# Designing a minibinder against a prolactin-inducible protein homolog

A surface that mixes aromatic rings, polar groups and charges poses a chemical problem: a binder must cover the greasy parts while repaying every polar group it pulls away from water. Here that surface belongs to the strands and loops of a prolactin-inducible protein homolog from muroid rodents, and the binder is a helical protein of 63 residues.

Target sequence: MLSLQVLYQPGAVIHLLVMCFILETAYGQDNRNNLFSVNMKISPIKNANEFTVEITITSNVDECMAVKVSTEDKPNIKYLSAHAAYTACVCATNNFFWDIQVSANSVLRGKAEVVPAKGICPDGEKIYPVTTYMRTTAREISVTP

Starting binder: QLEELERELRRNQEQIRELQRRLAQAKGEGSSEEERRQIKQELISRFFEQNRLQQEIAEAEAQ

Here is the predicted structure of the unmutated complex.
């Protein structure tokens, strides 16, 4: 689902975005702008209106990053497992799971952000030198009455 | 016993890493849904334990 907030941008911003796109096409993309990707998958489980939320983080760099992954708290979503943010040392692909019960149609948003690696990544791992980086993802959840 | 809690946290984090590696391998090999479900359930348990240990460590450090 695309955010409706994007629809209300000034014309000057549109011209700047077109120029940036042209430059990126001519010189290729900067891999530092895409350090990892985040994907949310929501799958039904056996009980009605219960789902597994899976957030998958896939690294696009060779070094590791300590990443904190969370989902938002919403009134229509009850967490059947612990509702917690989780951290992991992401060197390739990491998966995070929540089981939920949903009482009304909702949009669930998740967030993955870089955090300090101490205590998260083993001392021997090569750490990508980044201090601020964050990506979000969202999926609609429909309930059957 | 802060050192013991930190040691338990590291062991739990190692288990999480191994489960993540096993899940990636299972997905690449086209494993059964039951195998992936079992790995998912273990990961949920290990992440819950990670949070418990992190809270106990924070409480021990505040004392």
């Amino acid at each position: 689902m695309l955010s409706l907030q994007v629809l209300y941008q000034p014309g000057a911003v549109i011209h700047l975005l077109v120029m940036c796109f042209i430059l990126e096409t001519a010189y290729g993309q900067d891999n530092r702008n895409n350090l990892f990707s985040v994907n949310m998958k929501i799958s039904p489980i056996k009980n009605a209106n219960e789902f597994t939320v899976e957030i998958t983080i896939t690294s696009n760099v060779d070094e590791c990053m300590a990443v904190k992954v969370s989902t938002e708290d919403k009134p229509n979503i009850k967490y059947l497992s612990a509702h917690a943010a989780y951290t992991a040392c992401v060197c390739a692909t990491n998966n995070f799971f929540w089981d939920i019960q949903v009482s009304a149609n909702s949009v669930l948003r998740g967030k993955a952000e870089v955090v300090p690696a101490k205590g998260i990544c083993p001392d021997g791992e090569k750490i990508y030198p980044v201090t601020t980086y964050m990506r979000t993802t969202a999926r609609e959840i429909s309930v059957t009455p | 016993q802060l050192e013991e809690l930190e040691r338990e946290l590291r062991r739990n984090q190692e288990q999480i890493r191994e489960l993540q590696r096993r899940l990636a391998q299972a997905k690449g090999e086209g494993s059964s849904e039951e195998e992936r479900r079992q790995i998912k359930q273990e990961l949920i348990s290990r992440f819950f334990e990670q949070n418990r240990l992190q809270q106990e460590i924070a409480e021990a450090e505040a004392q």

Every structure and outcome described here is computed, not measured. Each candidate is made from the best design so far and compared with it. Mutations are always in the binder, and the residues they contact are the target's.

## Gln13Thr, Leu23Met and Phe47Ile

Q: How do these mutations, spread over both helices, affect the starting design?

A: The candidate scores below it and is dropped. None of the original side chains has a steady target contact, and the mutant cannot be placed reliably, so contacts offer no explanation.

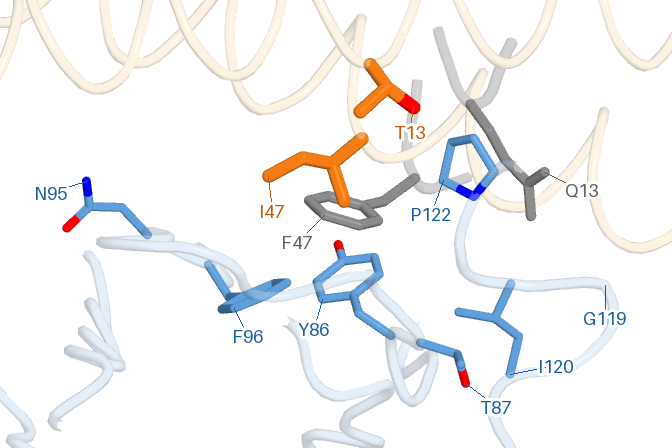
Phe47Ile and Gln13Thr with target Tyr86, Phe96 and Ile120; close-ups show old side chains in gray, new ones in orange and target residues in blue. Throughout, dashed lines are the polar contacts of just the one model drawn; the text follows the consensus of the predictions, so the two can differ.

## Leu23Tyr

Q: What does a tyrosine do here on helix 1?

A: Computed binding goes up, and Tyr23 is kept. Leucine had no steady partner. In a shifted pose, tyrosine hydrogen-bonds to target Glu54 and rests against Glu54, Asn95 and Phe97. A ring tipped with a hydroxyl seems to suit this partly polar, partly aromatic patch.

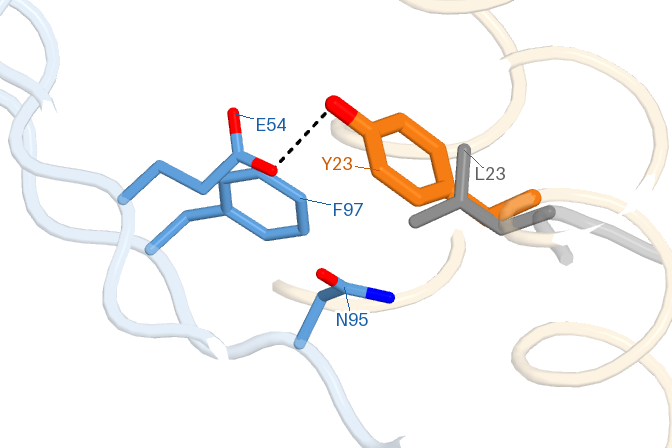
Leu23Tyr with target Glu54, Asn95 and Phe97.

## Glu6Lys, Leu9His and Arg10Lys

Q: What follows from changing the early turns of helix 1?

A: This candidate scores far above the best design so far, and all three mutations carry forward. Previously, only Leu9 among them even grazed the target. Now Lys6 forms a salt bridge with Asp123, His9 hydrogen-bonds to the Ile120 backbone and lies against Ile120 and Pro122, and Lys10 also meets Pro122.

The pose shifts, with binder Gln13 and Gln20 gaining hydrogen bonds to the Cys89 backbone and Asn94, respectively. Anchoring this target loop probably helps, though no single mutation can claim the gain.

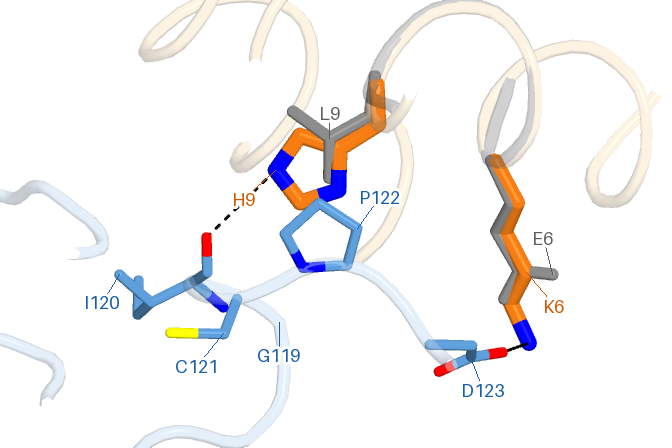
Leu9His and Glu6Lys with target Ile120, Pro122 and Asp123, the old binder overlaid on the new pose.

## Lys6Gly, Gln20Arg and Phe47Thr

Q: How does this trio across both helices fare?

A: Computed binding falls sharply, so it is discarded. Glycine gives up the Asp123 salt bridge. Arg20 still touches Asn94 but lacks glutamine's hydrogen bonds to Asn94 and Asn95, while Thr47 keeps phenylalanine's contacts with Tyr86 and Phe96. Binder His9 and Tyr23 also lose hydrogen bonds, suggesting a widespread loosening.

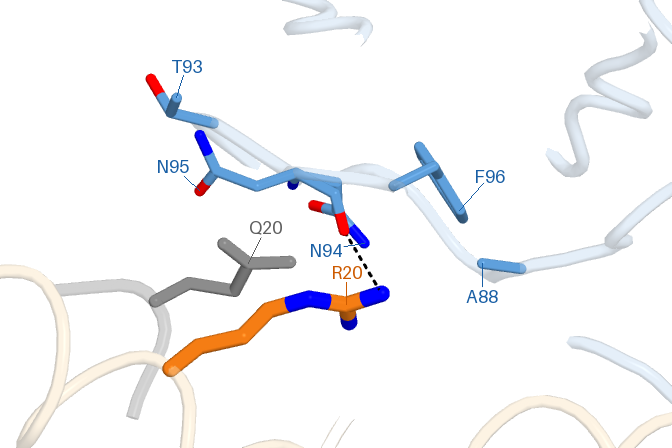
Gln20Arg with target Asn94 and Asn95.

## Arg17Leu, Tyr23Gln and Phe47Tyr

Q: What happens with two mutations on helix 1 and an added hydroxyl on helix 2?

A: The candidate scores far below the best design so far. Leu17 cannot replace arginine's salt bridge with Glu125, and Gln23 hydrogen-bonds to Asn95 but abandons Glu54 and Phe97. Tyr47 adds contact with Ala88 and a hydrogen bond to Asn94, apparently too little compensation.

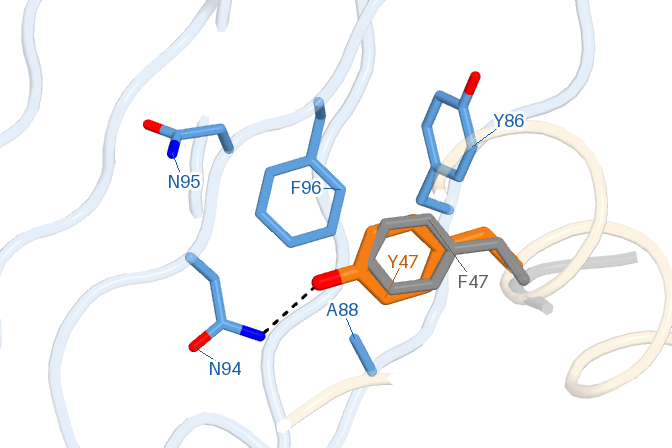
Phe47Tyr with target Tyr86, Ala88, Asn94 and Phe96.

## Arg17Lys, Gln20Met and Gln54Glu

Q: How do replacements of broadly similar size compare?

A: They score far below, with no dependable pose. The originals bonded to Glu125 (Arg17), Asn94 and Asn95 (Gln20), and the Thr87 backbone (Gln54). Methionine lacks glutamine's amide and glutamate cannot donate a hydrogen bond, but the cause remains uncertain.

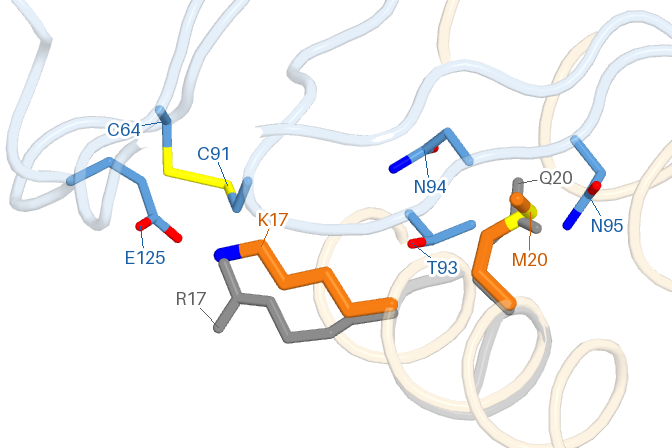
Gln20Met and Arg17Lys with target Asn94, Asn95 and Glu125, the variant overlaid on the earlier pose.

## His9Ile, Gln13Val and Ile44Gln

Q: What if helix 1 becomes greasier and helix 2 more polar?

A: Computed binding goes down. His9 and Gln13 had hydrogen-bonded to the backbones of Ile120 and Cys89; their nonpolar replacements cannot, and merely brush Gly119 and Ile120. Gln44 still meets Phe97, so the loss more likely comes from helix 1.

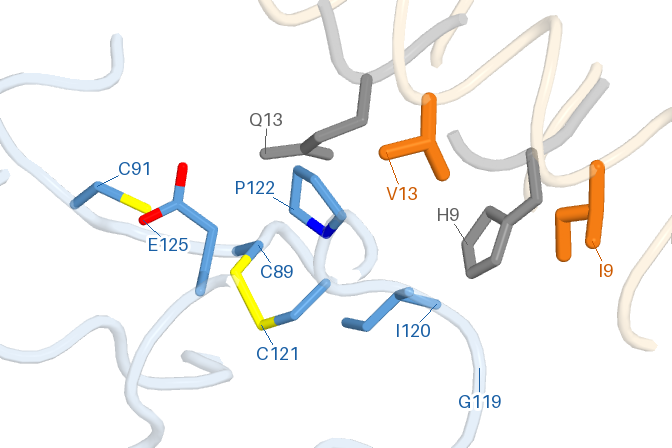
His9Ile and Gln13Val with target Cys89, Gly119, Ile120 and Pro122.

## Gln50Asp

Q: What does an acid do at this helix 2 position?

A: It sends computed binding steeply down. Glutamine only skimmed Ile120, and aspartate only skims Thr87. Yet the pose shifts, and binder Lys6 and His9 lose their bonds to the target loop. A negative charge may be unwelcome here, though the local contacts do not show why.

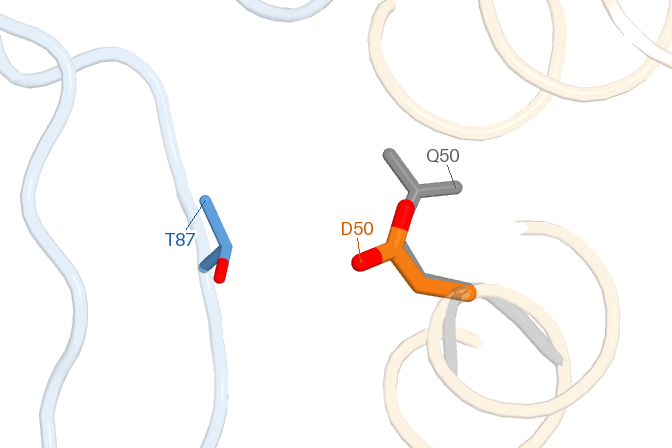
Gln50Asp with target Thr87, the old binder overlaid on the new pose.

## Lys6Arg, Lys10Ile and Lys40Tyr

Q: What comes of replacing three lysines?

A: The result scores far below the best design so far. Arg6 and Ile10 find no steady partners, leaving Asp123 and Pro122 behind. On helix 2, Lys40 had a salt bridge with Asp99, a hydrogen bond to Thr52 and contact with Phe97. Tyr40 instead bonds to the Thr87 backbone in a different pose, so the lysines may help fix the binder's orientation.

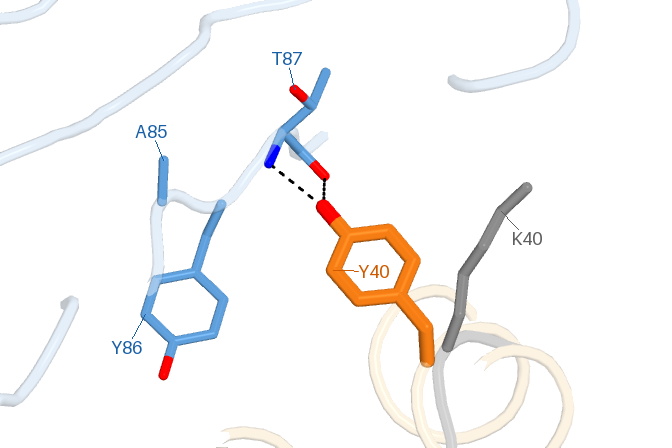
Lys40Tyr with target Ala85, Tyr86 and Thr87, the old binder overlaid on the new pose.

## Tyr23Arg

Q: How does arginine compare with tyrosine on helix 1?

A: It scores far below. Arginine might be expected to pair with target Glu54, but the binder adopts another pose, with Arg23 bonded to the Asn60 backbone. Charge apparently cannot replace the ring's fit against Asn95 and Phe97.

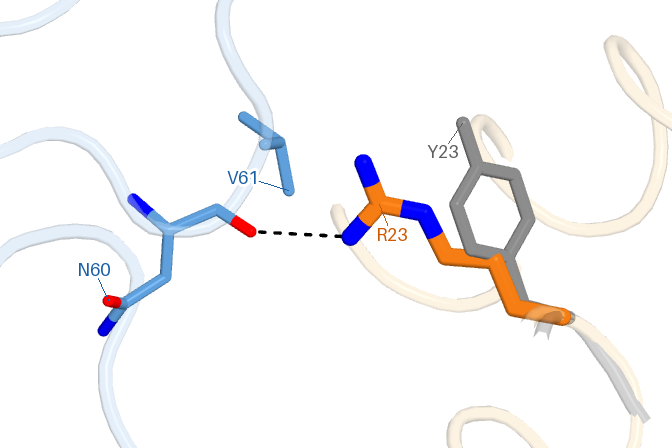
Tyr23Arg with target Asn60 and Val61, the old binder overlaid on the new pose.

## His9Leu, Gln20Asn and Tyr23Leu

Q: What is the effect of these three helix 1 mutations?

A: Computed binding drops a long way, and the binder's placement becomes uncertain. Leucines cannot make the hydrogen bonds that His9 and Tyr23 offered the Ile120 backbone and Glu54. Asn20 retains an amide, and its own effect cannot be separated out.

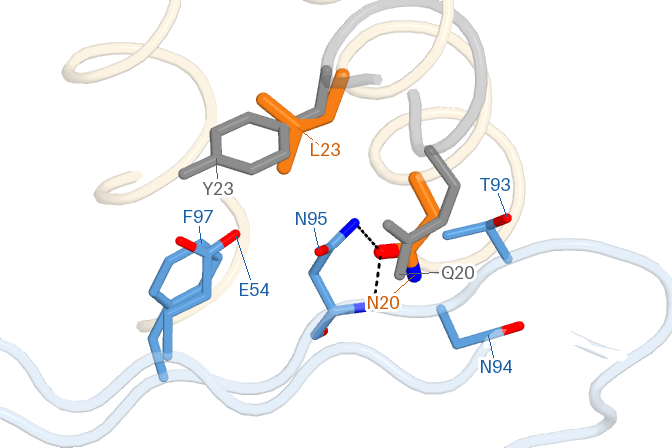
Gln20Asn and Tyr23Leu with target Glu54, Asn94, Asn95 and Phe97.

## Lys10Arg

Q: What does exchanging one base for another on helix 1 do?

A: The candidate scores about level, so Lys10 stays. Both long side chains lie against Pro122. A new salt bridge between binder Glu61 and target Lys118 brings no clear benefit.

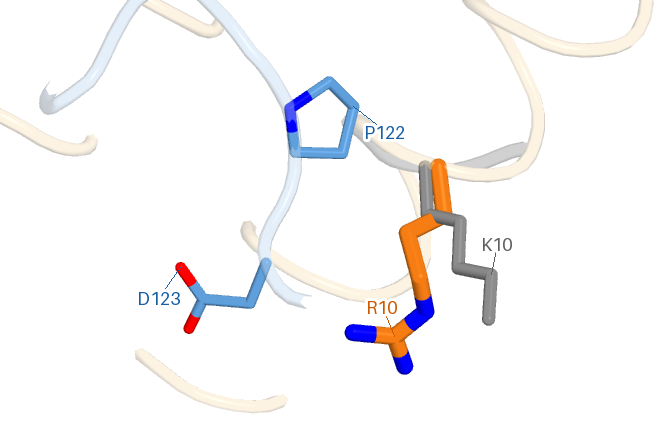
Lys10Arg with target Pro122 and Asp123.

## Lys6Phe, Ile16Met and Lys40Met

Q: How do three nonpolar replacements fare?

A: Computed binding goes far down, and no reliable pose emerges. Ile16 had only grazed Asn94, whereas the lysines paired with Asp123 and Asp99. Removing those charges is the likelier cause.

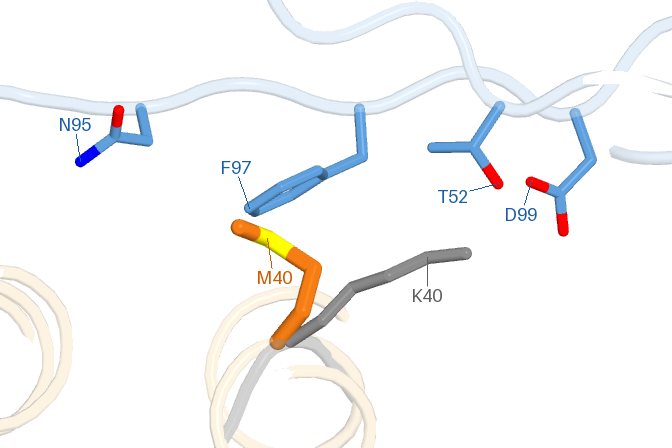
Lys40Met with target Thr52, Phe97 and Asp99, the variant overlaid on the earlier pose.

## His9Leu, Tyr23Leu and Gln55Leu

Q: What do three leucines across the two helices produce?

A: A candidate that scores far below the best design so far. Leu9 trades histidine's hold on Ile120 and Pro122 for a glancing contact with Gly119. Leu23 keeps Asn95 and Phe97 but loses Glu54, and position 55 has no steady partner either way. The pose shifts, and new helix 2 hydrogen bonds to Thr87 seem not to offset the contacts lost by binder Lys6, Lys10 and Gln13.

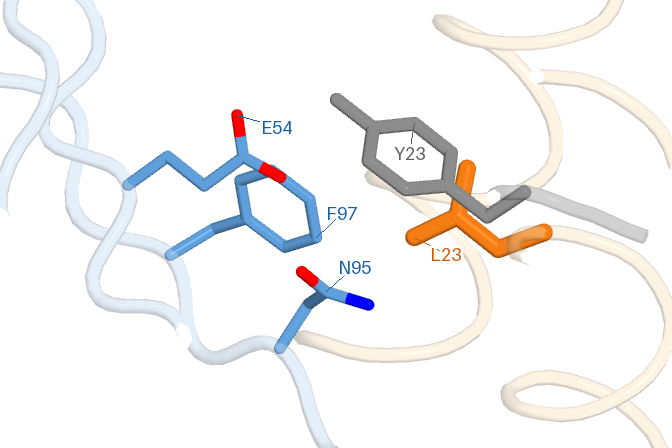
Tyr23Leu with target Glu54, Asn95 and Phe97.

## Gln20Asn, Ile44Met and Phe48Leu

Q: What does a shorter amide on helix 1 do alongside two nonpolar swaps on helix 2?

A: Computed binding goes up, and all three are kept. Asn20 preserves the hydrogen bonds to Asn94 and Asn95, and Met44 preserves contact with Phe97. Leu48 reaches Tyr86, where phenylalanine had no steady partner. Binder Phe47 gains contact with Ala88, and Asn51 and Gln54 add contacts with Thr87. Helix 2 appears better seated, though the credit belongs to the set.

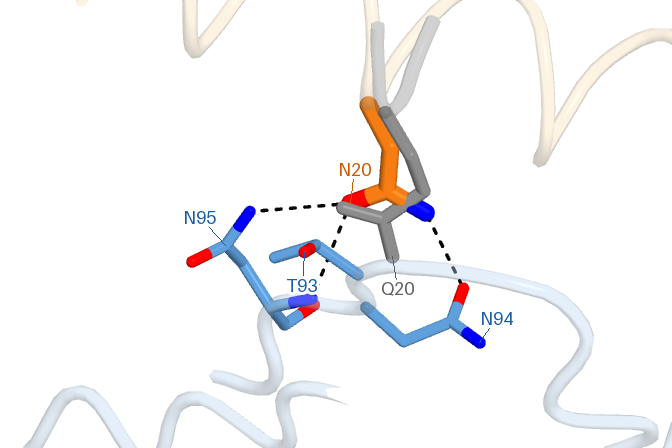
Gln20Asn with target Thr93, Asn94 and Asn95.

## His9Leu, Tyr23Leu and Asn51Gln

Q: What happens when these leucines accompany a longer amide on helix 2?

A: The candidate scores far below the best design so far. The leucines again forfeit the hydrogen bonds to the Ile120 backbone and Glu54. Asn51 had bonded to the backbones of Ala85 and Thr87, but Gln51 only brushes Ala84 and Ala85, perhaps being too long. Binder Lys6 also loses its salt bridge.

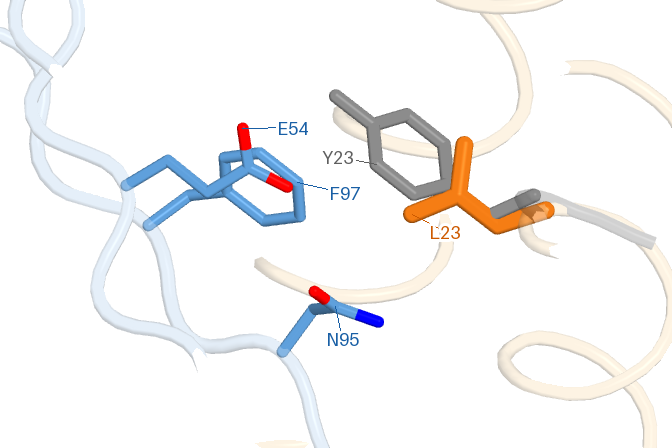
Tyr23Leu with target Glu54, Asn95 and Phe97.

## What this target wants from a binder

The best design overall combines Glu6Lys, Leu9His, Arg10Lys, Gln20Asn, Leu23Tyr, Ile44Met and Phe48Leu. It scores far above the start, with a confidently predicted interface.

Final binder: QLEELKREHKRNQEQIRELNRRYAQAKGEGSSEEERRQIKQELMSRFLEQNRLQQEIAEAEAQ

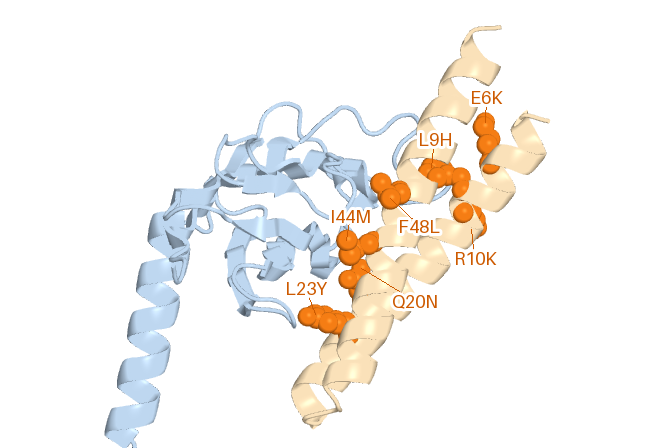
The final complex, with the target pale blue, the binder pale orange and side chains that differ from the start as orange spheres.

The predictions favor positive side chains facing the target's acids: binder Lys6 with Asp123, Arg17 with Glu125, Lys27 with Glu54 and Lys40 with Asp99. On helix 1 they also favor hydrogen bonders at 9 and 13 for the target backbone, lysine or arginine at 10 against Pro122, an amide at 20 for Asn94 and Asn95, and tyrosine at 23 to span Glu54 and Phe97.

On helix 2, the favored pattern is nonpolar cover for the target's aromatics, with Leu43 and Met44 on Phe97, Phe47 on Tyr86 and Phe96, and Leu48 on Tyr86. Beside them, binder Asn51 and Gln54 bond to the Thr87 backbone.

The predictions argue against arginine at 23 and aspartate at 50, each tested alone. Less directly, since these changes came in groups, they argue against trading the interface's salt bridges and hydrogen bonds for nonpolar side chains.